The target was the CRISPR-associated protein Cas2 from Bacillaceae.

Target sequence: MEKLKSYLISYDLIGPNRDYDSVTEKIKSYGTWARPLESVWIIKSDDSATTIRDNVFSVMDSNDKLIVTGLTGEAAWQNLSPKLSEWLKENL

Starting nanobody, numbered sequentially along the chain: QVQLVESGGALVQPGGSLRLSCAASGFTISGYSARWYRQAPGKEREWVAGMNGLYGELSYEDSVKGRFTISRDDARNTVYLQMNSLKPEDTAVYYCNVQRRYSYWGQGTQVTVSS

Backbone model:
Amino acid sequence: MEKLKSYLISYDLIGPNRDYDSVTEKIKSYGTWARPLESVWIIKSDDSATTIRDNVFSVMDSNDKLIVTGLTGEAAWQNLSPKLSEWLKENL
Amino acid sequence: QVQLVESGGALVQPGGSLRLSCAASGFTISGYSARWYRQAPGKEREWVAGMNGLYGELSYEDSVKGRFTISRDDARNTVYLQMNSLKPEDTAVYYCNVQRRYSYWGQGTQVTVSS
Repeated sequence: MEKLKSYLISYDLIGPNRDYDSVTEKIKSYGTWARPLESVWIIKSDDSATTIRDNVFSVMDSNDKLIVTGLTGEAAWQNLSPKLSEWLKENL
Repeated sequence: QVQLVESGGALVQPGGSLRLSCAASGFTISGYSARWYRQAPGKEREWVAGMNGLYGELSYEDSVKGRFTISRDDARNTVYLQMNSLKPEDTAVYYCNVQRRYSYWGQGTQVTVSS
């Protein structure tokens, strides 16, 4: 049993492949994920930010942009679905 | 006390089917993400299938797509993995994982696919 950390993942695909499907599949493999915005994800993981970055970047082009940052739990949002809002309250 | 117990592992012939169960006790799995992993001897544990707890979306590793199906029965507090068209390379210990704020693992169940 391990307490999971919360991470935000966001990216810009710039290179010629722009393989959004591969990036999406890699992030979804973490199991506990939410997608509040088109290129913004929140996941729960016991991996480090560095490990998550390396894993996600492995399917990206060398000039793509990626950030992975830990979340402290304080958050606010507007116009997200009720289901996602409840998830955020429970998981952040 | 929180517990996950896998069952259903067996010796089967290639082309056969098995259904693995992962029964949870001490908490309710509704709203949790569920995942199955497997580990063959001498190999790292690998992800096989997942169900997202928020959206309910199913996902599968490429080598099992079309053959394996993850599902969850909230009334029975149990996660399943239906495995069809089994191949020798599916031989492994299969582990159930459920997660939300915490991650819980079962002890594993052995699946052996051999003629």

All structures and changes in binding described here were predicted by computation, and none was measured.

## Round 1: position 102

Leucine in place of Tyr102, in the nanobody's CDR3, left predicted affinity about the same. The tyrosine had rested against Met1, Glu2 and Lys3 at the target's N-terminus. Leucine still reached Met1 and Lys3, suggesting that neither the aromatic ring nor its contact with Glu2 was essential. The starting design remained the baseline.

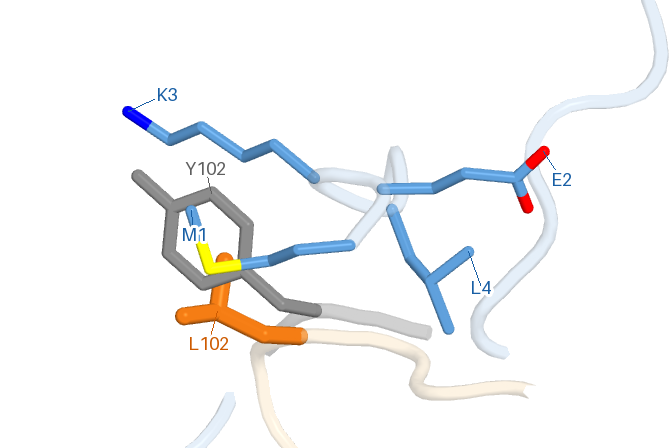
Leucine in place of Tyr102 beside target Met1 to Leu4, with the old side chain gray, the new one orange and target residues blue. In every panel, a dashed line is a polar contact in that particular model; the text goes by what most predictions agree on, which may be fewer bonds.

## Round 2: position 102

With phenylalanine in place of Tyr102, computed binding held roughly steady. The ring lay against target Met1, Glu2 and Lys3 as before. Phenylalanine lacks only the hydroxyl of tyrosine, so that group appeared to add little. Tyr102 was retained.

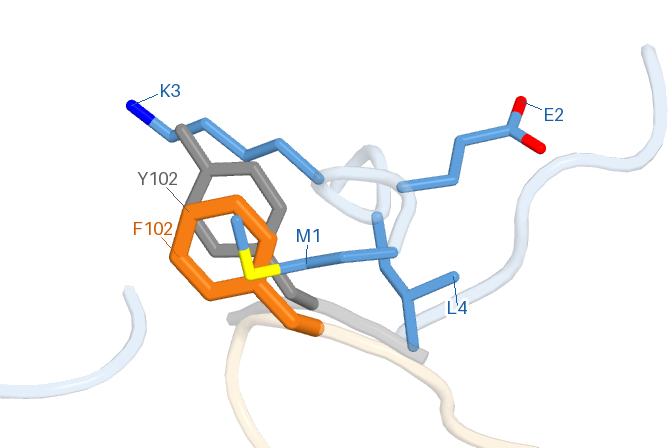
Phenylalanine in place of Tyr102, with target Met1, Glu2, Lys3 and Leu4.

## Round 3: position 52

Leucine in place of Asn52, in CDR2, made predicted affinity fall sharply. Asparagine had hydrogen-bonded to the backbone of target Gly31 and Trp33 while also lying against Trp33. The variant could not be placed reliably on the target, so its contacts were uncertain. Leucine is similar in size but cannot form side-chain hydrogen bonds, a plausible reason for the loss. The baseline was unchanged.

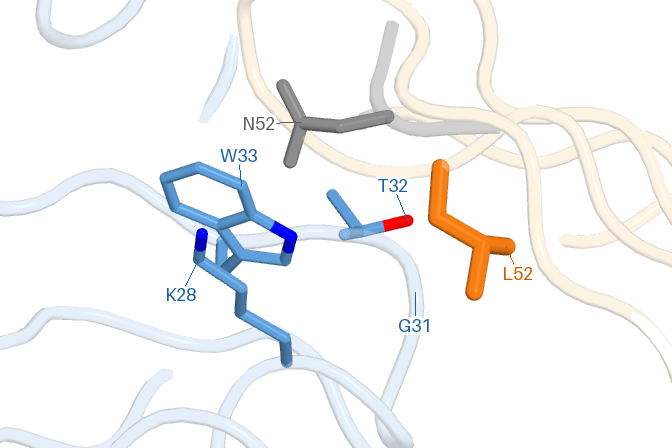
Leucine in place of Asn52, with target Lys28, Gly31, Thr32 and Trp33.

## Round 4: position 52

Glutamine in place of Asn52 had a strongly negative predicted effect. No dependable binding arrangement emerged, although glutamine carries the same amide as asparagine. Its extra methylene may have moved that amide out of register with the backbone of target Gly31 and Trp33, implying that reach mattered as well as polarity. Asn52 stayed.

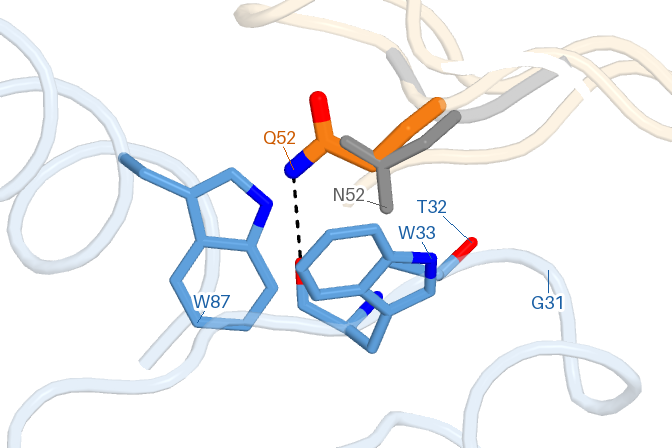
Glutamine in place of Asn52, with target Gly31, Thr32, Trp33 and Trp87.

## Round 5: position 101

With leucine in place of Arg101, in CDR3, computed binding went up. The main-chain hydrogen bond to target Leu4, which needs no particular side chain, was preserved. Arginine's hydrogen bond to the backbone of target Glu90 gave way to leucine's packing against Asn91. A compact nonpolar group may have been cheaper to settle here than a long, flexible, charged one. This variant became the baseline.

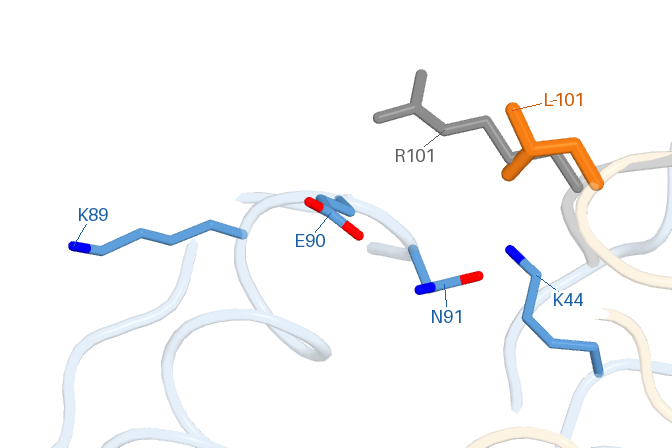
Leucine in place of Arg101, with target Lys44, Lys89, Glu90 and Asn91.

## Round 6: position 57

Predicted affinity fell steeply with arginine in place of Glu57, in CDR2. The glutamate had formed a salt bridge with target Lys28 and lain against both Lys28 and Trp33. The modelled position of the variant was too uncertain to interpret, but reversing the charge would be expected to turn attraction to the lysine into repulsion. The substitution was discarded.

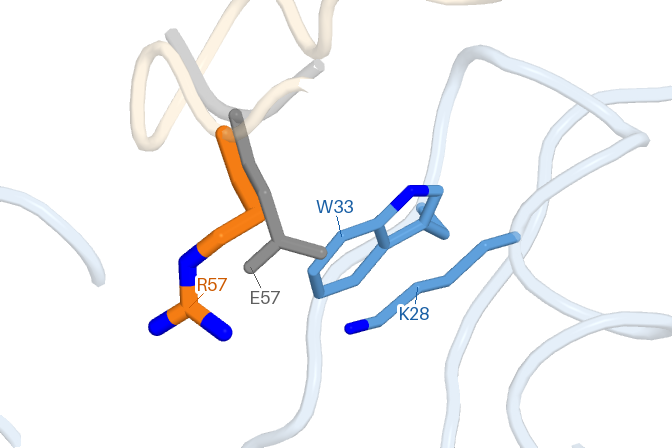
Arginine in place of Glu57, with target Lys28 and Trp33.

## Round 7: position 100

Lysine in place of Arg100, in CDR3, had an essentially neutral predicted effect. Each residue formed a salt bridge with target Glu90. A positive charge on a long side chain seemed sufficient, with no special need for arginine's guanidinium group. The baseline kept Arg100.

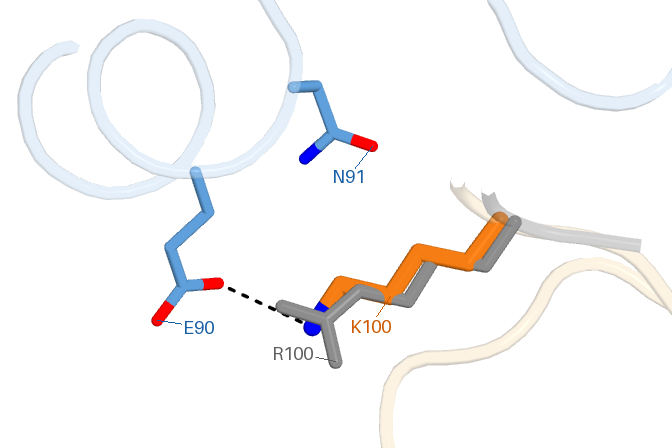
Lysine in place of Arg100, with target Glu90 and Asn91.

## Round 8: position 99

Computed binding went down with leucine in place of Gln99, in CDR3. Leucine reproduced glutamine's packing against target Leu4 and Thr32, but lost the hydrogen bonds to Thr32 and the backbone of Tyr30. Filling the space was evidently not enough, perhaps because polar groups on the target were left without a partner. Gln99 was retained.

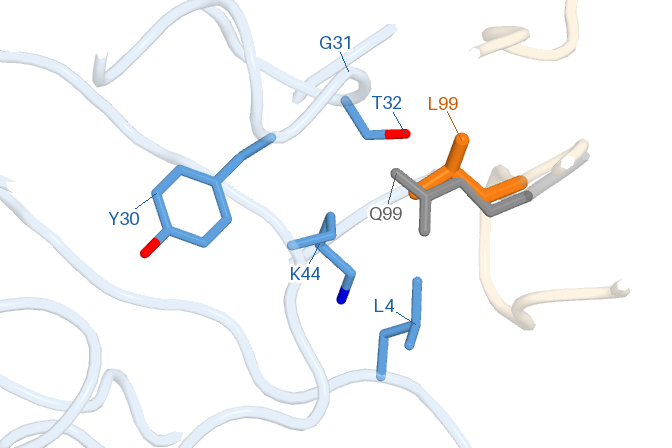
Leucine in place of Gln99, with target Leu4, Tyr30, Gly31, Thr32 and Lys44.

## Round 9: position 54

Valine in place of Leu54, in CDR2, lowered predicted affinity. Leucine had nestled among target Ala34, Lys83, Leu84 and Trp87, with its backbone hydrogen-bonded to Lys83. Valine touched only Trp87, and the hydrogen bond was gone. The shorter, β-branched side chain probably could not span this largely nonpolar patch, and it was not carried forward.

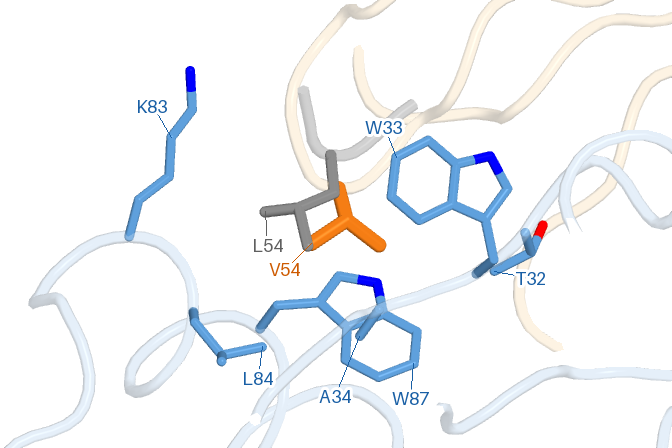
Valine in place of Leu54, with target Thr32, Trp33, Ala34, Lys83, Leu84 and Trp87.

## Round 10: position 52

With aspartate in place of Asn52, computed binding went down by a wide margin. The prediction did not settle on a credible complex. Aspartate nearly matches asparagine in shape, but it is charged and its side chain cannot donate hydrogen bonds. Together with the leucine and glutamine results, this suggested that the backbone of target Gly31 and Trp33 called for a short, neutral amide. The baseline stood.

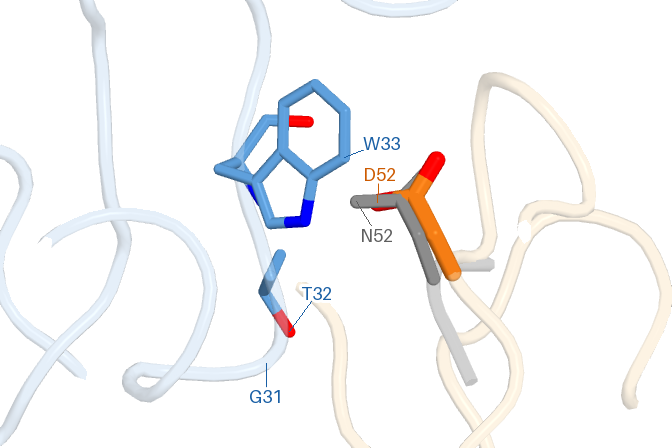
Aspartate in place of Asn52, with target Gly31, Thr32 and Trp33.

## Round 11: position 99

Asparagine in place of Gln99 produced no clear change in predicted affinity. It preserved the packing against target Leu4 and the hydrogen bonds to Thr32 and the Tyr30 backbone. It no longer packed against Thr32, but its own backbone gained a hydrogen bond to that residue. Set beside the leucine result, this suggested that polarity mattered more than length here. Gln99 remained in the baseline.

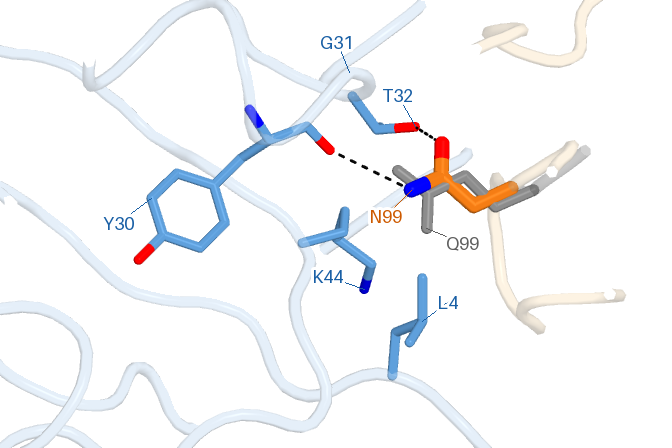
Asparagine in place of Gln99, with target Leu4, Tyr30, Gly31, Thr32 and Lys44.

## Round 12: position 102

The predicted effect of valine in place of Tyr102 was close to neutral. Despite its smaller size, valine still contacted target Met1, Glu2 and Lys3. Since leucine and phenylalanine had also been tolerated, the target's N-terminus seemed undemanding about the shape of this side chain. The tyrosine was kept.

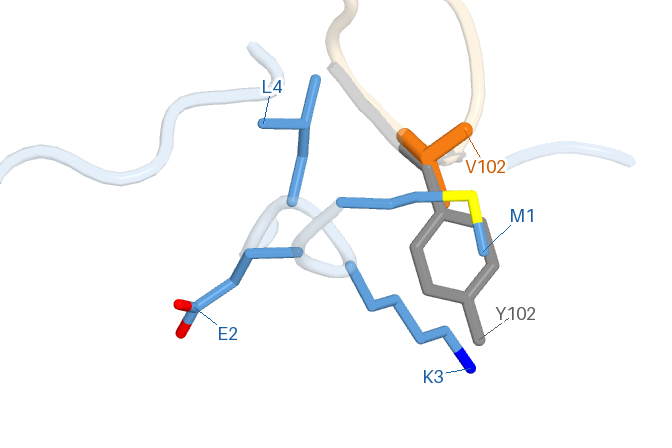
Valine in place of Tyr102, with target Met1, Glu2, Lys3 and Leu4.

## Round 13: position 52

Leucine in place of Asn52, now in the baseline carrying Leu101, again caused a large fall in predicted affinity. As in round 3, the variant had no trustworthy placement on the target. The gain in CDR3 apparently could not compensate for removing the amide that bonded to the backbone of target Gly31 and Trp33. Asn52 was retained.

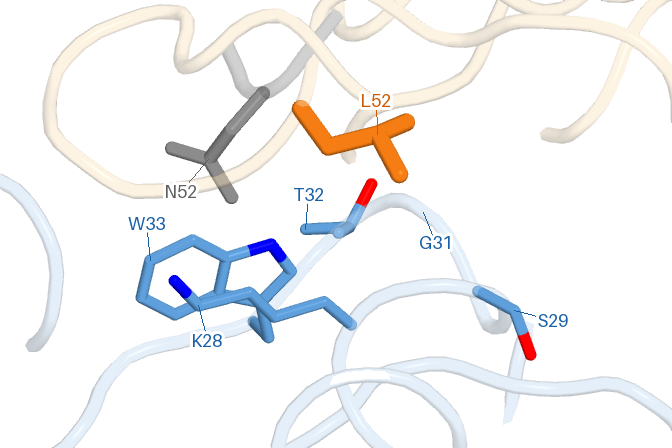
Leucine in place of Asn52, with target Lys28, Ser29, Gly31, Thr32 and Trp33.

## Round 14: position 35

With leucine in place of the nanobody's Arg35, in CDR1, predicted affinity rose. Arginine had hydrogen-bonded to the backbone of target Ser29 and Tyr30 and lain against Tyr30 and Gly31, whereas leucine touched only Gly31. Nanobody Gln99 also lost its hydrogen bond to the Tyr30 backbone and its packing against Thr32.

These contacts did not account for the gain. One possibility was that holding a bulky, charged arginine at the interface had cost more than its hydrogen bonds returned. The variant, carrying Leu35 and Leu101, became the baseline.

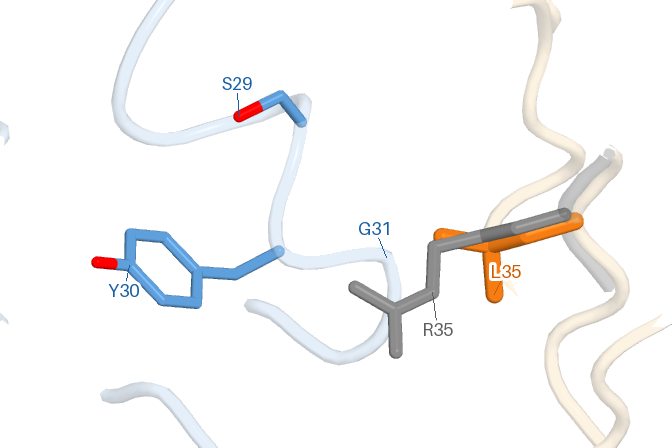
Leucine in place of nanobody Arg35, with target Ser29, Tyr30 and Gly31.

## Round 15: position 33

Tyrosine in place of the nanobody's Ser33, in CDR1, sent computed binding sharply down. Serine had fitted against target Gly31 and Thr32, hydrogen-bonding to the Gly31 backbone and to Thr32. Tyrosine kept that packing, extended it to Trp87, and made new hydrogen bonds to Trp87 and the backbone of target Trp33.

However, serine's hydrogen bonds were lost, as was the one between nanobody Asn52 and the Gly31 backbone. The large ring probably disturbed a close-fitting polar network that its new contacts could not replace. Ser33 stayed.

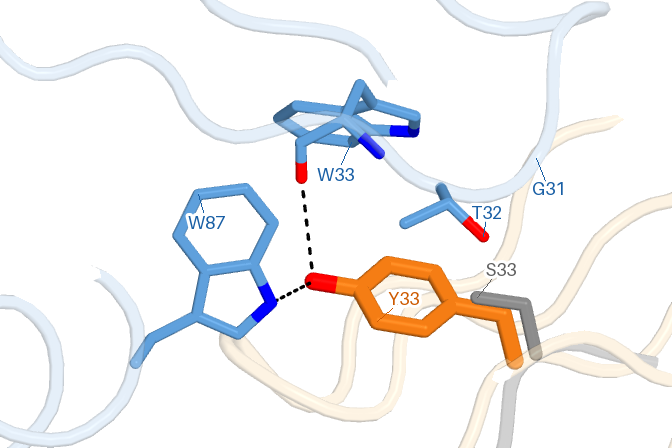
Tyrosine in place of nanobody Ser33, with target Gly31, Thr32, Trp33 and Trp87.

## Round 16: position 104

Aspartate in place of Tyr104, in CDR3, had a negative predicted effect. Tyrosine had rested against target Met1, which aspartate only grazed. Elsewhere in the loop, Arg100 lost its salt bridge with target Glu90 and Ser103 lost its packing against target Leu4, although Gln99 gained hydrogen bonds to the backbone of target Tyr30 and Thr32. A small, charged residue was probably a poor partner for methionine and may have shifted the loop. The baseline was unchanged.

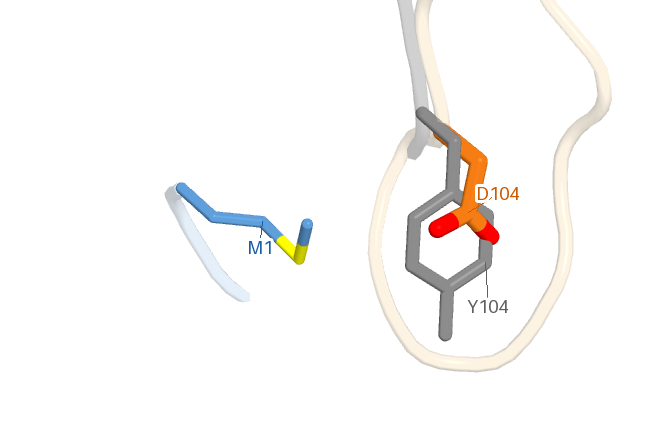
Aspartate in place of Tyr104, with target Met1.

## Round 17: position 33

Predicted affinity fell heavily with aspartate in place of the nanobody's Ser33. The variant could not be positioned with confidence, so the explanation remained tentative. A carboxylate is larger than serine's hydroxyl and cannot donate a hydrogen bond to a backbone carbonyl. As with tyrosine, the result suggested that the site at target Gly31 and Thr32 suited a small, neutral, polar residue. The serine was kept.

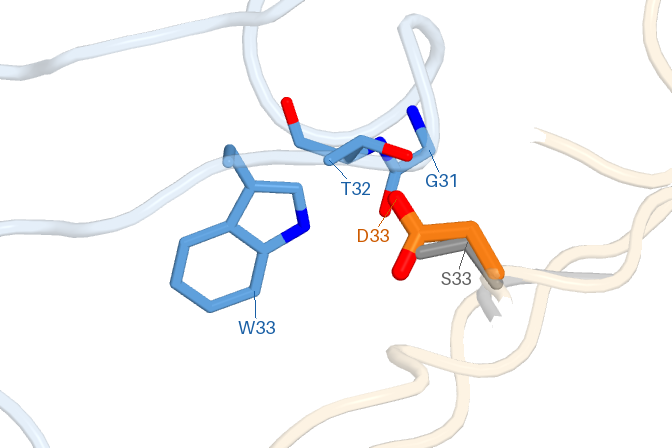
Aspartate in place of nanobody Ser33, with the variant overlaid on the baseline's pose beside target Gly31, Thr32 and Trp33.

## Round 18: position 104

Phenylalanine in place of Tyr104 left computed binding roughly level. Its ring lay against target Met1 just as tyrosine's had. Taken with the aspartate result, this suggested that the nonpolar ring was the useful part and the hydroxyl was dispensable. Tyr104 was retained.

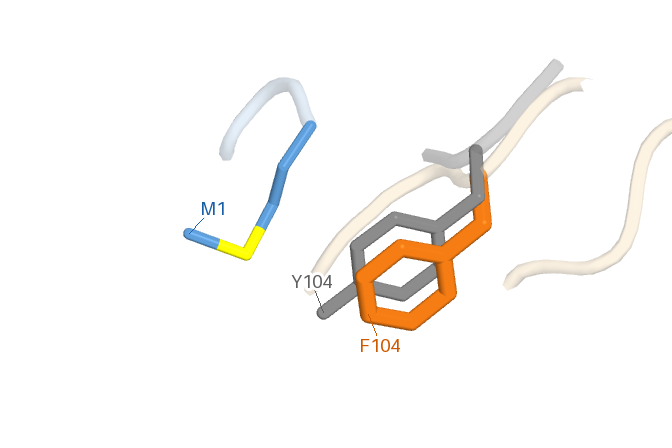
Phenylalanine in place of Tyr104, with target Met1.

## Final design

The best design was the baseline from round 14, with leucine in place of both Arg35 and Arg101. Its predicted affinity was far higher than that of the starting nanobody, and its interface was modelled with moderate confidence.

Final sequence: QVQLVESGGALVQPGGSLRLSCAASGFTISGYSALWYRQAPGKEREWVAGMNGLYGELSYEDSVKGRFTISRDDARNTVYLQMNSLKPEDTAVYYCNVQRLYSYWGQGTQVTVSS

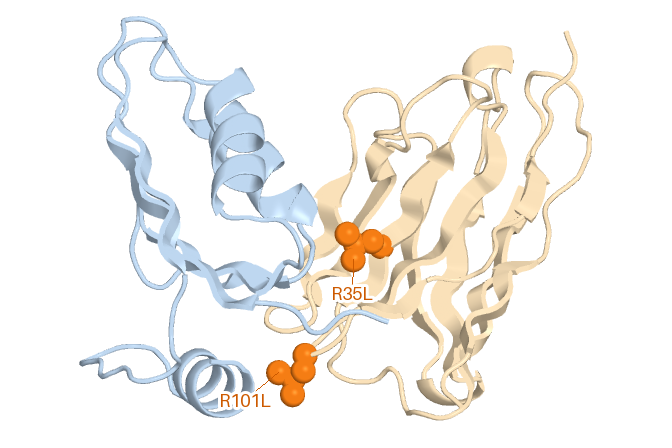
The whole final complex, with the target pale blue, the nanobody pale orange and the side chains that differ from the start shown as orange spheres.

## What the predictions favored

The most demanding site appeared to be target Gly31 to Trp33, where the predictions favored small, neutral hydrogen-bonding residues: serine at nanobody position 33 and asparagine at 52. Every replacement tried at either position caused a large predicted loss. Position 99, beside target Thr32, accepted an amide of either length but fared worse with leucine.

Around this center, the predictions favored complementary charges, with glutamate at 57 facing target Lys28 and arginine or lysine at 100 facing target Glu90. They also favored nonpolar side chains of adequate reach: leucine at 54 against target Ala34, Lys83, Leu84 and Trp87, and an aromatic ring at 104 against target Met1. Leucine was preferred to arginine at 35 and 101, near target Gly31 and Asn91 respectively, even at the expense of hydrogen bonds. Position 102 accepted every nonpolar residue tried.

The final model also had main-chain hydrogen bonds from nanobody Leu101 and Ser103 to target Leu4 and Glu2, respectively. Nanobody Tyr55 lay against target Trp33 and Ala34, and framework Trp47 against target Ser29. Positions 47, 55 and 103 were never varied, so their preferences remained unknown.

The predictions argued against added bulk or charge at 33 and 52, a nonpolar residue at 99, a positive charge facing target Lys28, a shorter side chain at 54 and a small acidic one at 104.